The binder covered a patch built mostly from loops and strand edges, where greasy and aromatic side chains sat beside a few polar and charged ones. The patch belonged to the target, restriction endonuclease subunit S from Bacteroidales, a type of protein that helps a restriction enzyme recognize its DNA sequence. The binder was a nanobody, a single antibody domain that makes contact through three variable loops (CDR1 to CDR3) and parts of its framework. Both chains were numbered straight along the sequences shown.

Target sequence: VDSIFTANEFPKVPFKEIYVRAGEGGTPATSNPEYYDNGTIPFIKIDDLQNKYIKTNKDCITELGLQKSSAWIVPANSIIYSNGATIGAISINLFPVCTKQGILGVVPKADINVEFLYYFMTSTAFTKAVERIVTEGTMRTAYLKDINHIPCPVPCSVKQDEIAKLLSTLSEKLENEVIFQMKLQKQKEFLLSQMFI

Starting binder sequence: EVQLVESGGGLVQTGDSLRLSCAASGSIETFPMMAWFRQAPGKQRELVARVAVGVGAQYADFAKVRFTISRDTAKQTVYLQMSSLRPEDTAVYYCAVTDPIDFYWGQGTQVTVSS

A model of the two together, with the target as the first chain:
Amino acid sequence: VDSIFTANEFPKVPFKEIYVRAGEGGTPATSNPEYYDNGTIPFIKIDDLQNKYIKTNKDCITELGLQKSSAWIVPANSIIYSNGATIGAISINLFPVCTKQGILGVVPKADINVEFLYYFMTSTAFTKAVERIVTEGTMRTAYLKDINHIPCPVPCSVKQDEIAKLLSTLSEKLENEVIFQMKLQKQKEFLLSQMFI
Amino acid sequence: EVQLVESGGGLVQTGDSLRLSCAASGSIETFPMMAWFRQAPGKQRELVARVAVGVGAQYADFAKVRFTISRDTAKQTVYLQMSSLRPEDTAVYYCAVTDPIDFYWGQGTQVTVSS
């Protein structure tokens, strides 16, 4: 991943130039059950950012909760990125969601492949830039205003698609190997438990 | 202008199976997410299952073994196959779908499971 972003000298733009909208979400007042009871709008917290694509969400908010808070609907095919508690947790939402504060929604411009952007934001170039922001600041938060200055590679759309496909293929293969190893470990543990009773 | 037509609910006995259907219509070619929710009397509405483009199916814990969600993309229809039904599955079952920004809901279909 990192060698793709460093070995090829792509044109670079500030992070603020790659999105049409970015911002933290908001948490509707938790003491008011009208914002949560019977809620159906997925409300993303840090624990929901475990996978490349958001698969689960523990919580939902109501339309009233959305209207009465800083929450906003992040459209499908955006980046969901934690800039607070667990800085760097990142996923792509394939359906509309809202996020709590401390989790950015980043809606990419039409010429930005969201998969390409996802992989760049997991790269050492990006993660080290964020670490510098946090280290030089007084808070353990990477504010969007500072992230906006990070240089982002923006190759042509065809190249973005090629890179995203390559990295997605490698990531799927790696994930399948991890799952396979976990299944083998479970099988080993089961067999041992049957042998040594 | 998304319209949802639910069908397949009814009164059944413990152990029976039911298949719920929800046909979606509108201007969008593909709905990113289609889902089933349920609401039992006196309880909060809860997710039963959903299927989203790119990530597949997700199930509530109570549904993982006994229920199967599927979609027919050509018909823009989502199904919920429910087997081994229990009295606690009695609820109004709601179909939900999304376009990229908005959420849409069906009117609900009653499922009643008798002892």

All structures and all effects described here were computed by models; none was tested in the laboratory.

At the start, the binder's M33, R50 and A52 rested against the target's F95, and V55 lay on the target's Y53. In CDR3, T98 and F103 met the target's P96, and P100 shared a backbone-to-backbone hydrogen bond with the target's A76. Each mutant below was compared with the parent sequence, meaning the best design up to that point.

The first mutant combined V53L in CDR2 with T98S and D99N in CDR3. V53 had only grazed the target's L94 and D99 its P96, while T98 sat firmly against P96. The mutant behaved as a compromised binder in the prediction, so the parent sequence was kept. The model gave no reliable placement for the new side chains. One inference is that serine, lacking threonine's methyl group, offered P96 less to pack against.

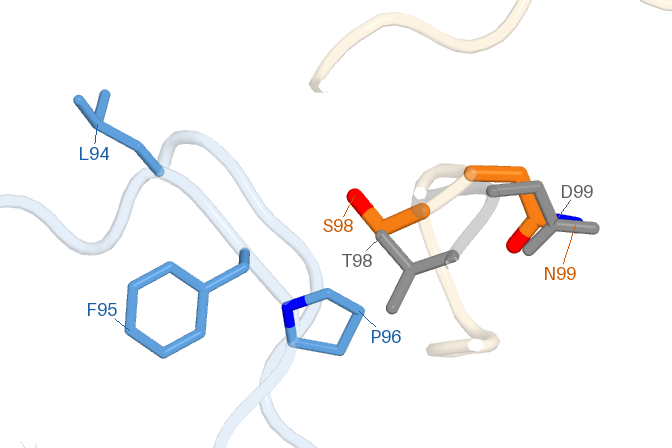
Close-up of T98S and D99N, with the old side chains gray, the new ones orange and the target's L94, F95 and P96 blue. Here and below, any dashes link polar atoms that lie close in one sampled model; the text counts only contacts that most of the models share.

The next mutant carried P100R and D102H, both in CDR3. P100 held the backbone bond to the target's A76, and D102 made slight contact with P96. With these swaps in place, predicted binding rose by a large margin, and the mutant became the new parent sequence. R100 kept the backbone bond and also lay along the target's P75, while H102 had no steady contact. Arginine's longer side chain probably supplied the extra packing, though the two swaps were not tested apart.

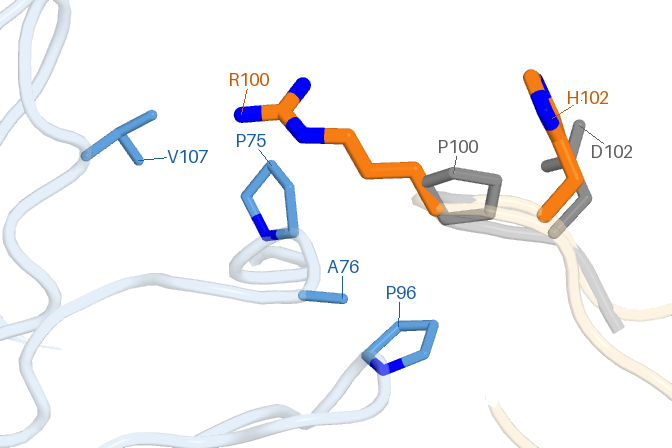
Close-up of P100R and D102H beside the target's P75, A76, P96 and V107.

V53I and I101F came next. V53 still only grazed the target's L94; I101, in CDR3, packed on I73 and P75. It was this mutant whose binding was then assessed, and it was predicted to be weaker than that of the parent sequence, which stayed in place. F101 kept P75 but lost I73, and I53 found no steady contact. The bulkier ring may have fitted this spot less well.

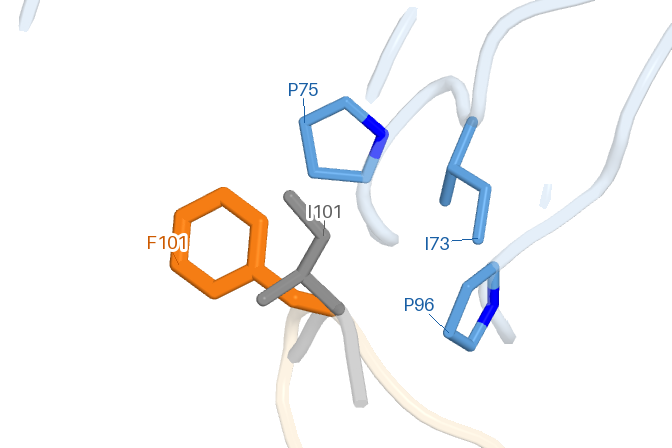
Close-up of I101F near the target's I73, P75 and P96.

Two neighboring CDR2 swaps followed, G54A and V55A. G54 lightly met the target's L94, and V55 packed on Y53. From what the model said, the pair likely diminished binding, and the parent sequence was retained. A55 still reached Y53, but framework contacts elsewhere were lost, including the backbone hydrogen bond from the binder's R45 to the target's N38. Those losses may explain the drop better than anything at the swapped positions.

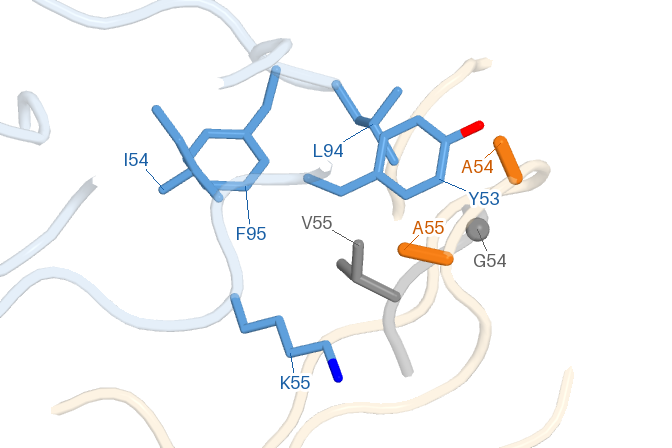
Close-up of G54A and V55A by the target's Y53, I54, K55, L94 and F95.

Another mutant paired V55G with R100T. V55 packed on the target's Y53, and R100 lay on P75 while holding the backbone bond to A76. This mutant behaved as a badly compromised binder in the prediction and was not carried forward. Neither new residue could be placed with confidence. Both swaps removed side-chain bulk, which plausibly cost packing on Y53 and P75.

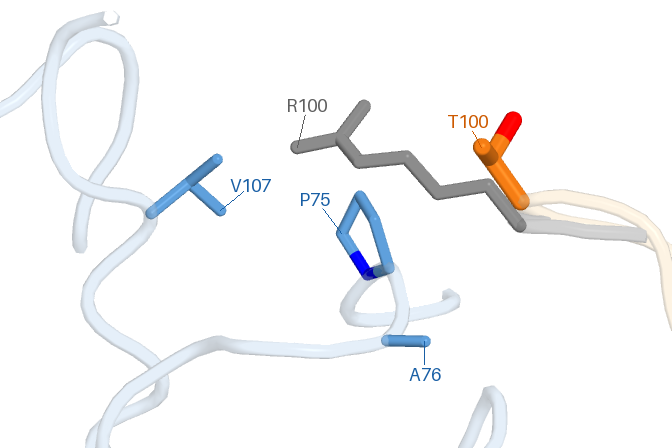
Close-up of R100T near the target's P75, A76 and V107.

Q58E, R100V and I101T were then made together. Q58, in CDR2, touched the target's T56; R100 covered P75 and bonded to A76; I101 packed on I73 and P75. With the three swaps in place, predicted binding fell sharply, and the parent sequence stood. E58 formed a salt bridge with the target's K55, and V100 kept its backbone bond. However, V100 lost P75 and T101 lost I73, so the new charge pair probably did not make up for the missing nonpolar contact.

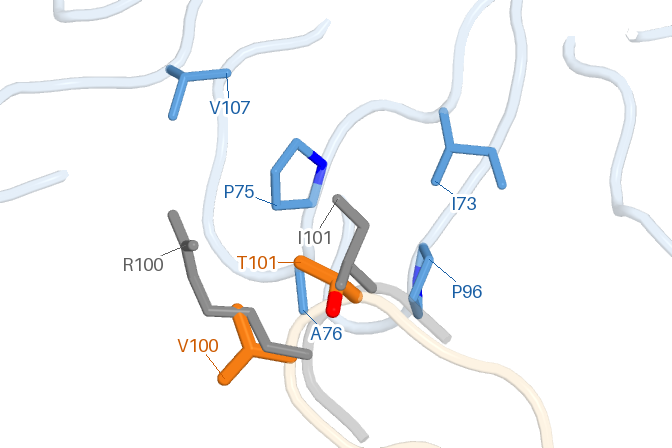
Close-up of R100V and I101T with the target's I73, P75, A76, P96 and V107.

The following mutant held P32L in CDR1 and R50D in CDR2. P32 brushed the target's L94 and F95. R50 did more: it hydrogen-bonded to N57 and to the backbone of K55, and it packed on F95. It was this mutant whose binding was assessed, and the model put it far below that of the parent sequence, which remained. No dependable contacts emerged for either new residue. Aspartate, short and charged, probably had little to offer the aromatic F95.

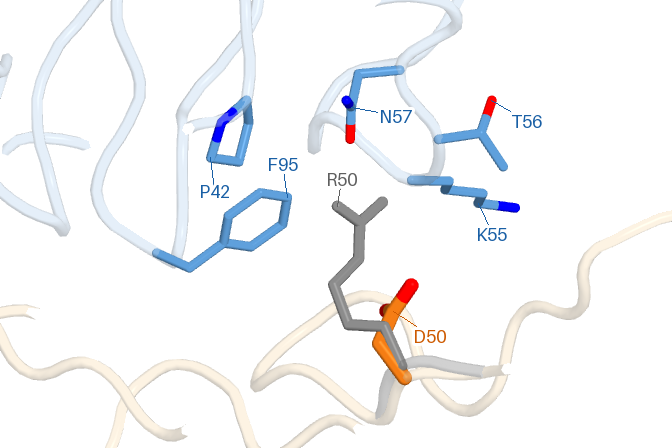
Close-up of R50D, laid onto the earlier design's pose, with the target's P42, K55, T56, N57 and F95.

T98D and D99A returned to the start of CDR3, where T98 packed on the target's P96 and D99 only skimmed it. From what the model said, the pair likely diminished binding severely, and the parent sequence went on unchanged. The new side chains had no trustworthy position. A charged aspartate against nonpolar P96 is a likely mismatch, but D99A may have contributed.

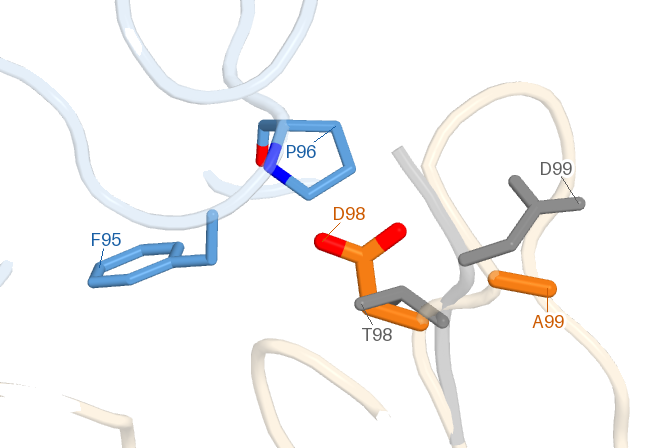
Close-up of T98D and D99A, laid onto the earlier design's pose, with the target's F95 and P96.

A52K was joined with D99S. A52, a small CDR2 residue, packed on the target's F95, and D99 had its usual faint contact with P96. The mutant behaved as a severely compromised binder by prediction, so it was set aside. The modelled position was too uncertain to read contacts from. Lysine's length and charge probably suited the small, nonpolar spot by F95 poorly.

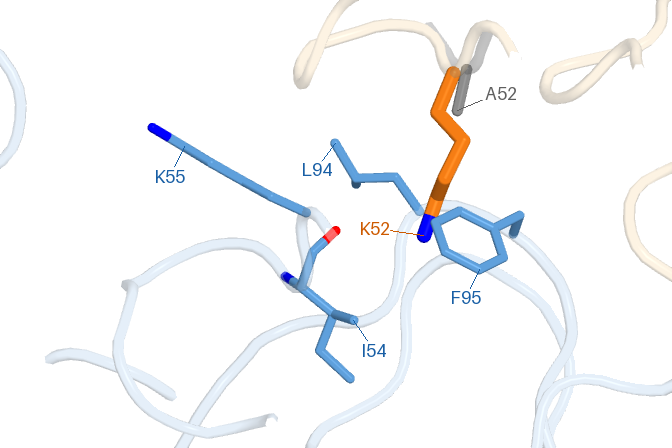
Close-up of A52K, laid onto the earlier design's pose, near the target's I54, K55, L94 and F95.

G54L, D99F and F103P came as a trio. G54 and D99 made only light contact, with the target's L94 and P96 respectively, while F103 packed on I41, P42, I73 and P96. With these swaps in place, predicted binding dropped steeply, and the parent sequence held. None of the three new residues was placed reliably. Proline is much smaller than phenylalanine, so lost packing at 103 is a reasonable inference, though not an isolated one.

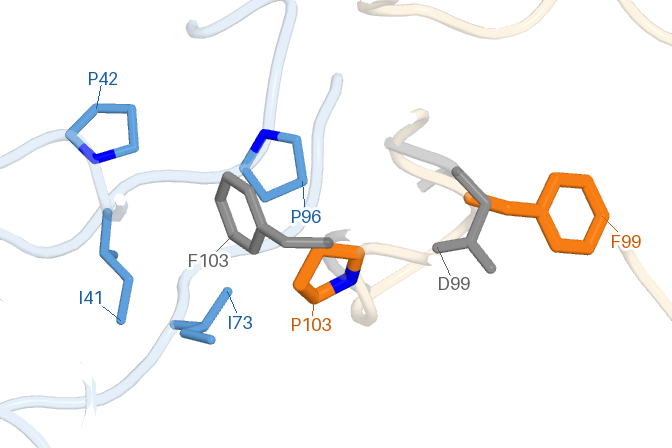
Close-up of D99F and F103P by the target's I41, P42, I73 and P96.

V53Y and I101W enlarged two side chains. V53 grazed the target's L94, and I101 packed on I73 and P75. It was this mutant whose binding was assessed next, and the prediction made it weaker than that of the parent sequence, which was kept. W101 held P75 but lost I73, and Y53 on the binder had no steady contact. R100 gained a hydrogen bond to the backbone of A76, evidently not enough to compensate. Tryptophan was probably too large to keep both contacts.

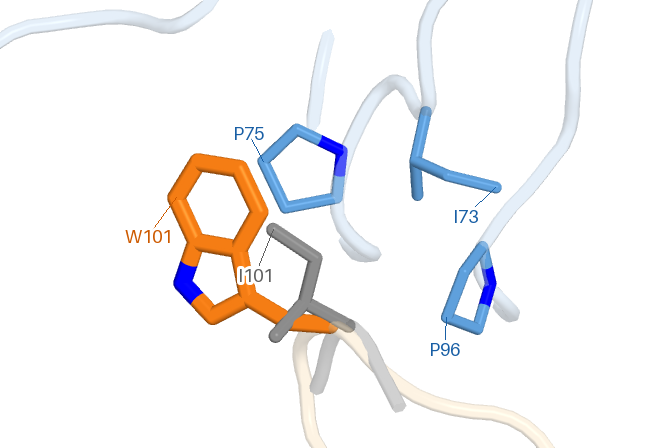
Close-up of I101W near the target's I73, P75 and P96.

R50K, V55I and F103H were tried as a set. R50 bonded to the target's N57 and to the backbone of K55 while packing on F95; V55 lay on Y53; F103 packed on I41, P42, I73 and P96. From what the model said, the set likely diminished binding greatly, and the parent sequence continued. No contacts could be assigned with confidence. Histidine is more polar than phenylalanine, which may have suited the nonpolar surroundings of position 103 less well.

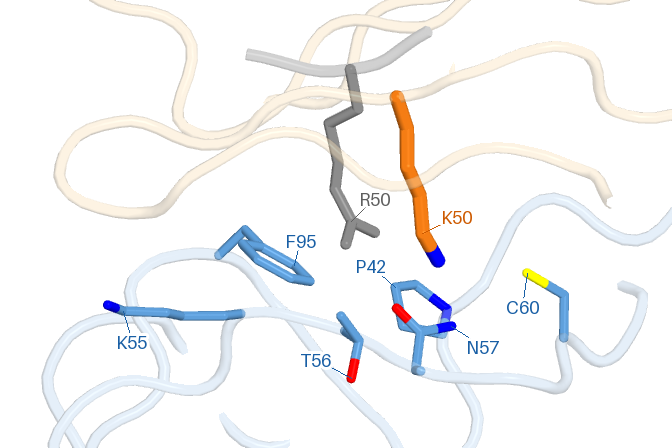
Close-up of R50K with the target's P42, K55, T56, N57, C60 and F95.

R50L was combined with G54A. R50 had the same bonds to N57 and K55 and the same packing on F95, and G54 barely met L94. The mutant behaved as a much improved binder in the prediction and became the new parent sequence. L50 packed on the target's L94 and F95, while A54 had no steady contact. The whole pose shifted, and the binder's Q44 gained a hydrogen bond to the backbone of C60. Nonpolar leucine probably matched L94 and F95 better than a charged side chain, although G54A was not separated from it.

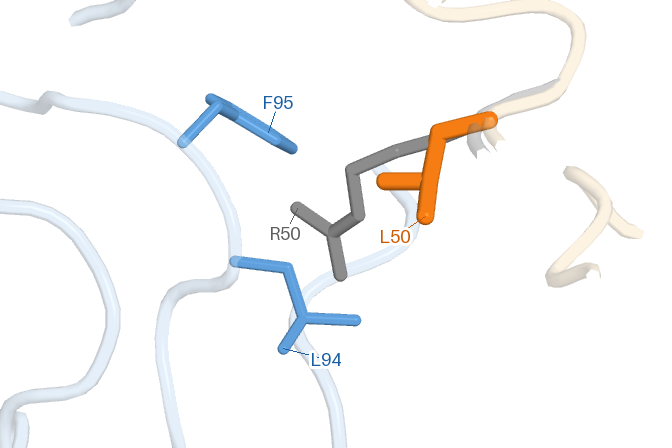
Close-up of R50L, with the old binder laid onto the new pose, beside the target's L94 and F95.

L50K, Y59L and F103V were made on this new parent. L50 packed on the target's L94 and F95, Y59 just reached K55, and F103 packed on P42, F95 and P96. With all three in place, predicted binding fell heavily, and the parent sequence was retained. The model could not settle the new side chains. Placing a charge beside L94 and F95, and trimming bulk at 103, are both plausible causes.

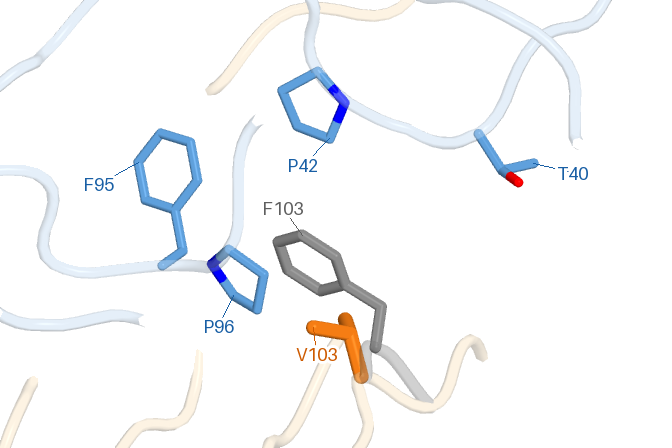
Close-up of F103V, laid onto the earlier design's pose, with the target's T40, P42, F95 and P96.

A35L in CDR1 was paired with V55A. A35 had no steady target contact, and V55 packed on the target's Y53 and L94. It was this mutant whose binding was assessed, and it was predicted to be on par with that of the parent sequence, which was not replaced. L35 now packed on F95, and A55 kept both of its predecessor's contacts. The added contact brought no visible gain, and the contacts do not show why.

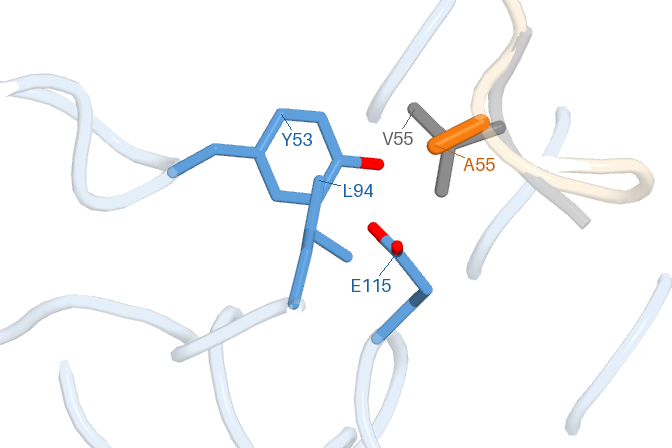
Close-up of V55A near the target's Y53, L94 and E115.

V55A, A57P and F103M formed the next mutant. V55 packed on the target's Y53 and L94, A57 touched nothing steadily, and F103 packed on P42, F95 and P96. From what the model said, the trio likely enhanced binding, and it became the parent sequence. A55 kept both contacts, P57 made none, and M103 held F95 and P96 but gave up P42. Since the contacts shrank slightly, they do not explain the gain, and no single swap can be credited.

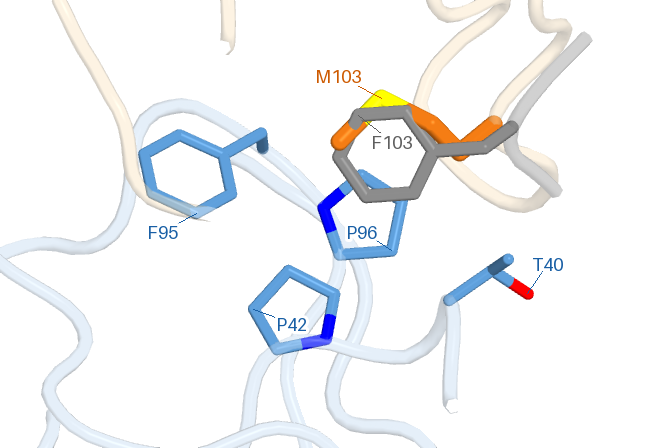
Close-up of F103M by the target's T40, P42, F95 and P96.

A52V and Q58E were then added. A52 packed on the target's L94, and Q58 on Y53. The mutant behaved as a strongly compromised binder in the prediction, and the parent sequence was left as it was. V52 and E58 kept those contacts, but the neighboring A55 lost both Y53 and L94. That loss may be part of the reason; which swap caused it is unknown.

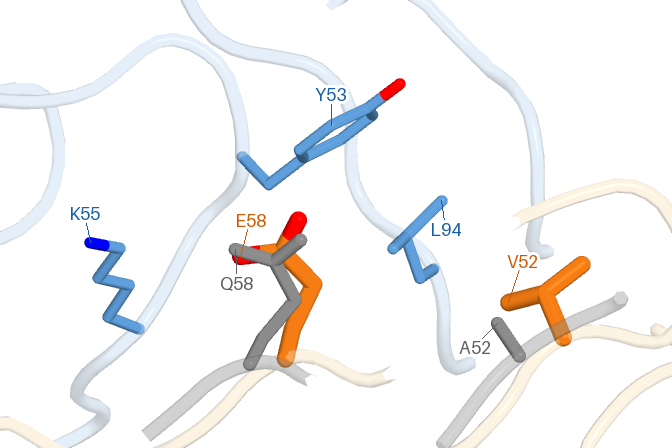
Close-up of A52V and Q58E with the target's Y53, K55 and L94.

The best design overall was therefore the one carrying R50L, G54A, V55A, A57P, P100R, D102H and F103M, predicted to bind far more strongly than the start.

Final binder sequence: EVQLVESGGGLVQTGDSLRLSCAASGSIETFPMMAWFRQAPGKQRELVALVAVAAGPQYADFAKVRFTISRDTAKQTVYLQMSSLRPEDTAVYYCAVTDRIHMYWGQGTQVTVSS

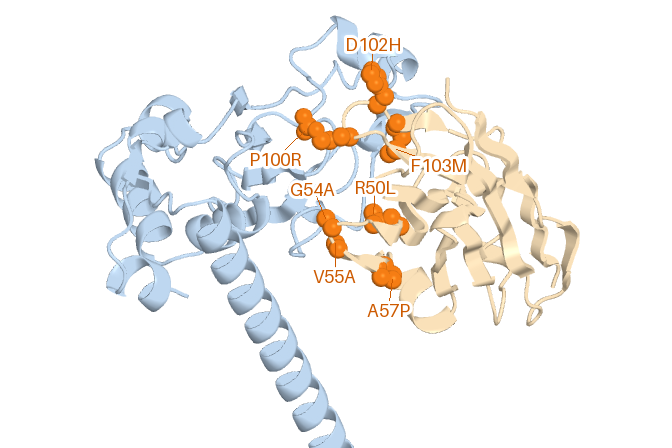
The whole final complex, with the target pale blue, the binder pale orange and the side chains that differ from the start shown as orange spheres.

What the predictions favored was a mostly nonpolar binder surface over the target's L94, F95 and P96. Position 50 did best with leucine; aspartate and lysine appeared only in mutants that fared far worse. Position 103 wanted a sizable nonpolar side chain, phenylalanine or methionine, and mutants with proline, histidine or valine there all fell. At 100, arginine was favored for its packing on P75 and its bonding to A76, while threonine and valine came with large losses.

Smaller residues mattered too. Keeping alanine at 52, isoleucine at 101, and threonine and aspartate at 98 and 99 was the safer course, since every mutant that altered them ranked lower. Alanine at 55 depended on its surroundings: it accompanied a loss early on, then a tie and a gain after the pose had shifted. Q58E is best avoided, as both mutants with it dropped sharply, even when it formed a salt bridge with K55. Nearly all these swaps were tested in company, so each lesson about a single position remains an inference.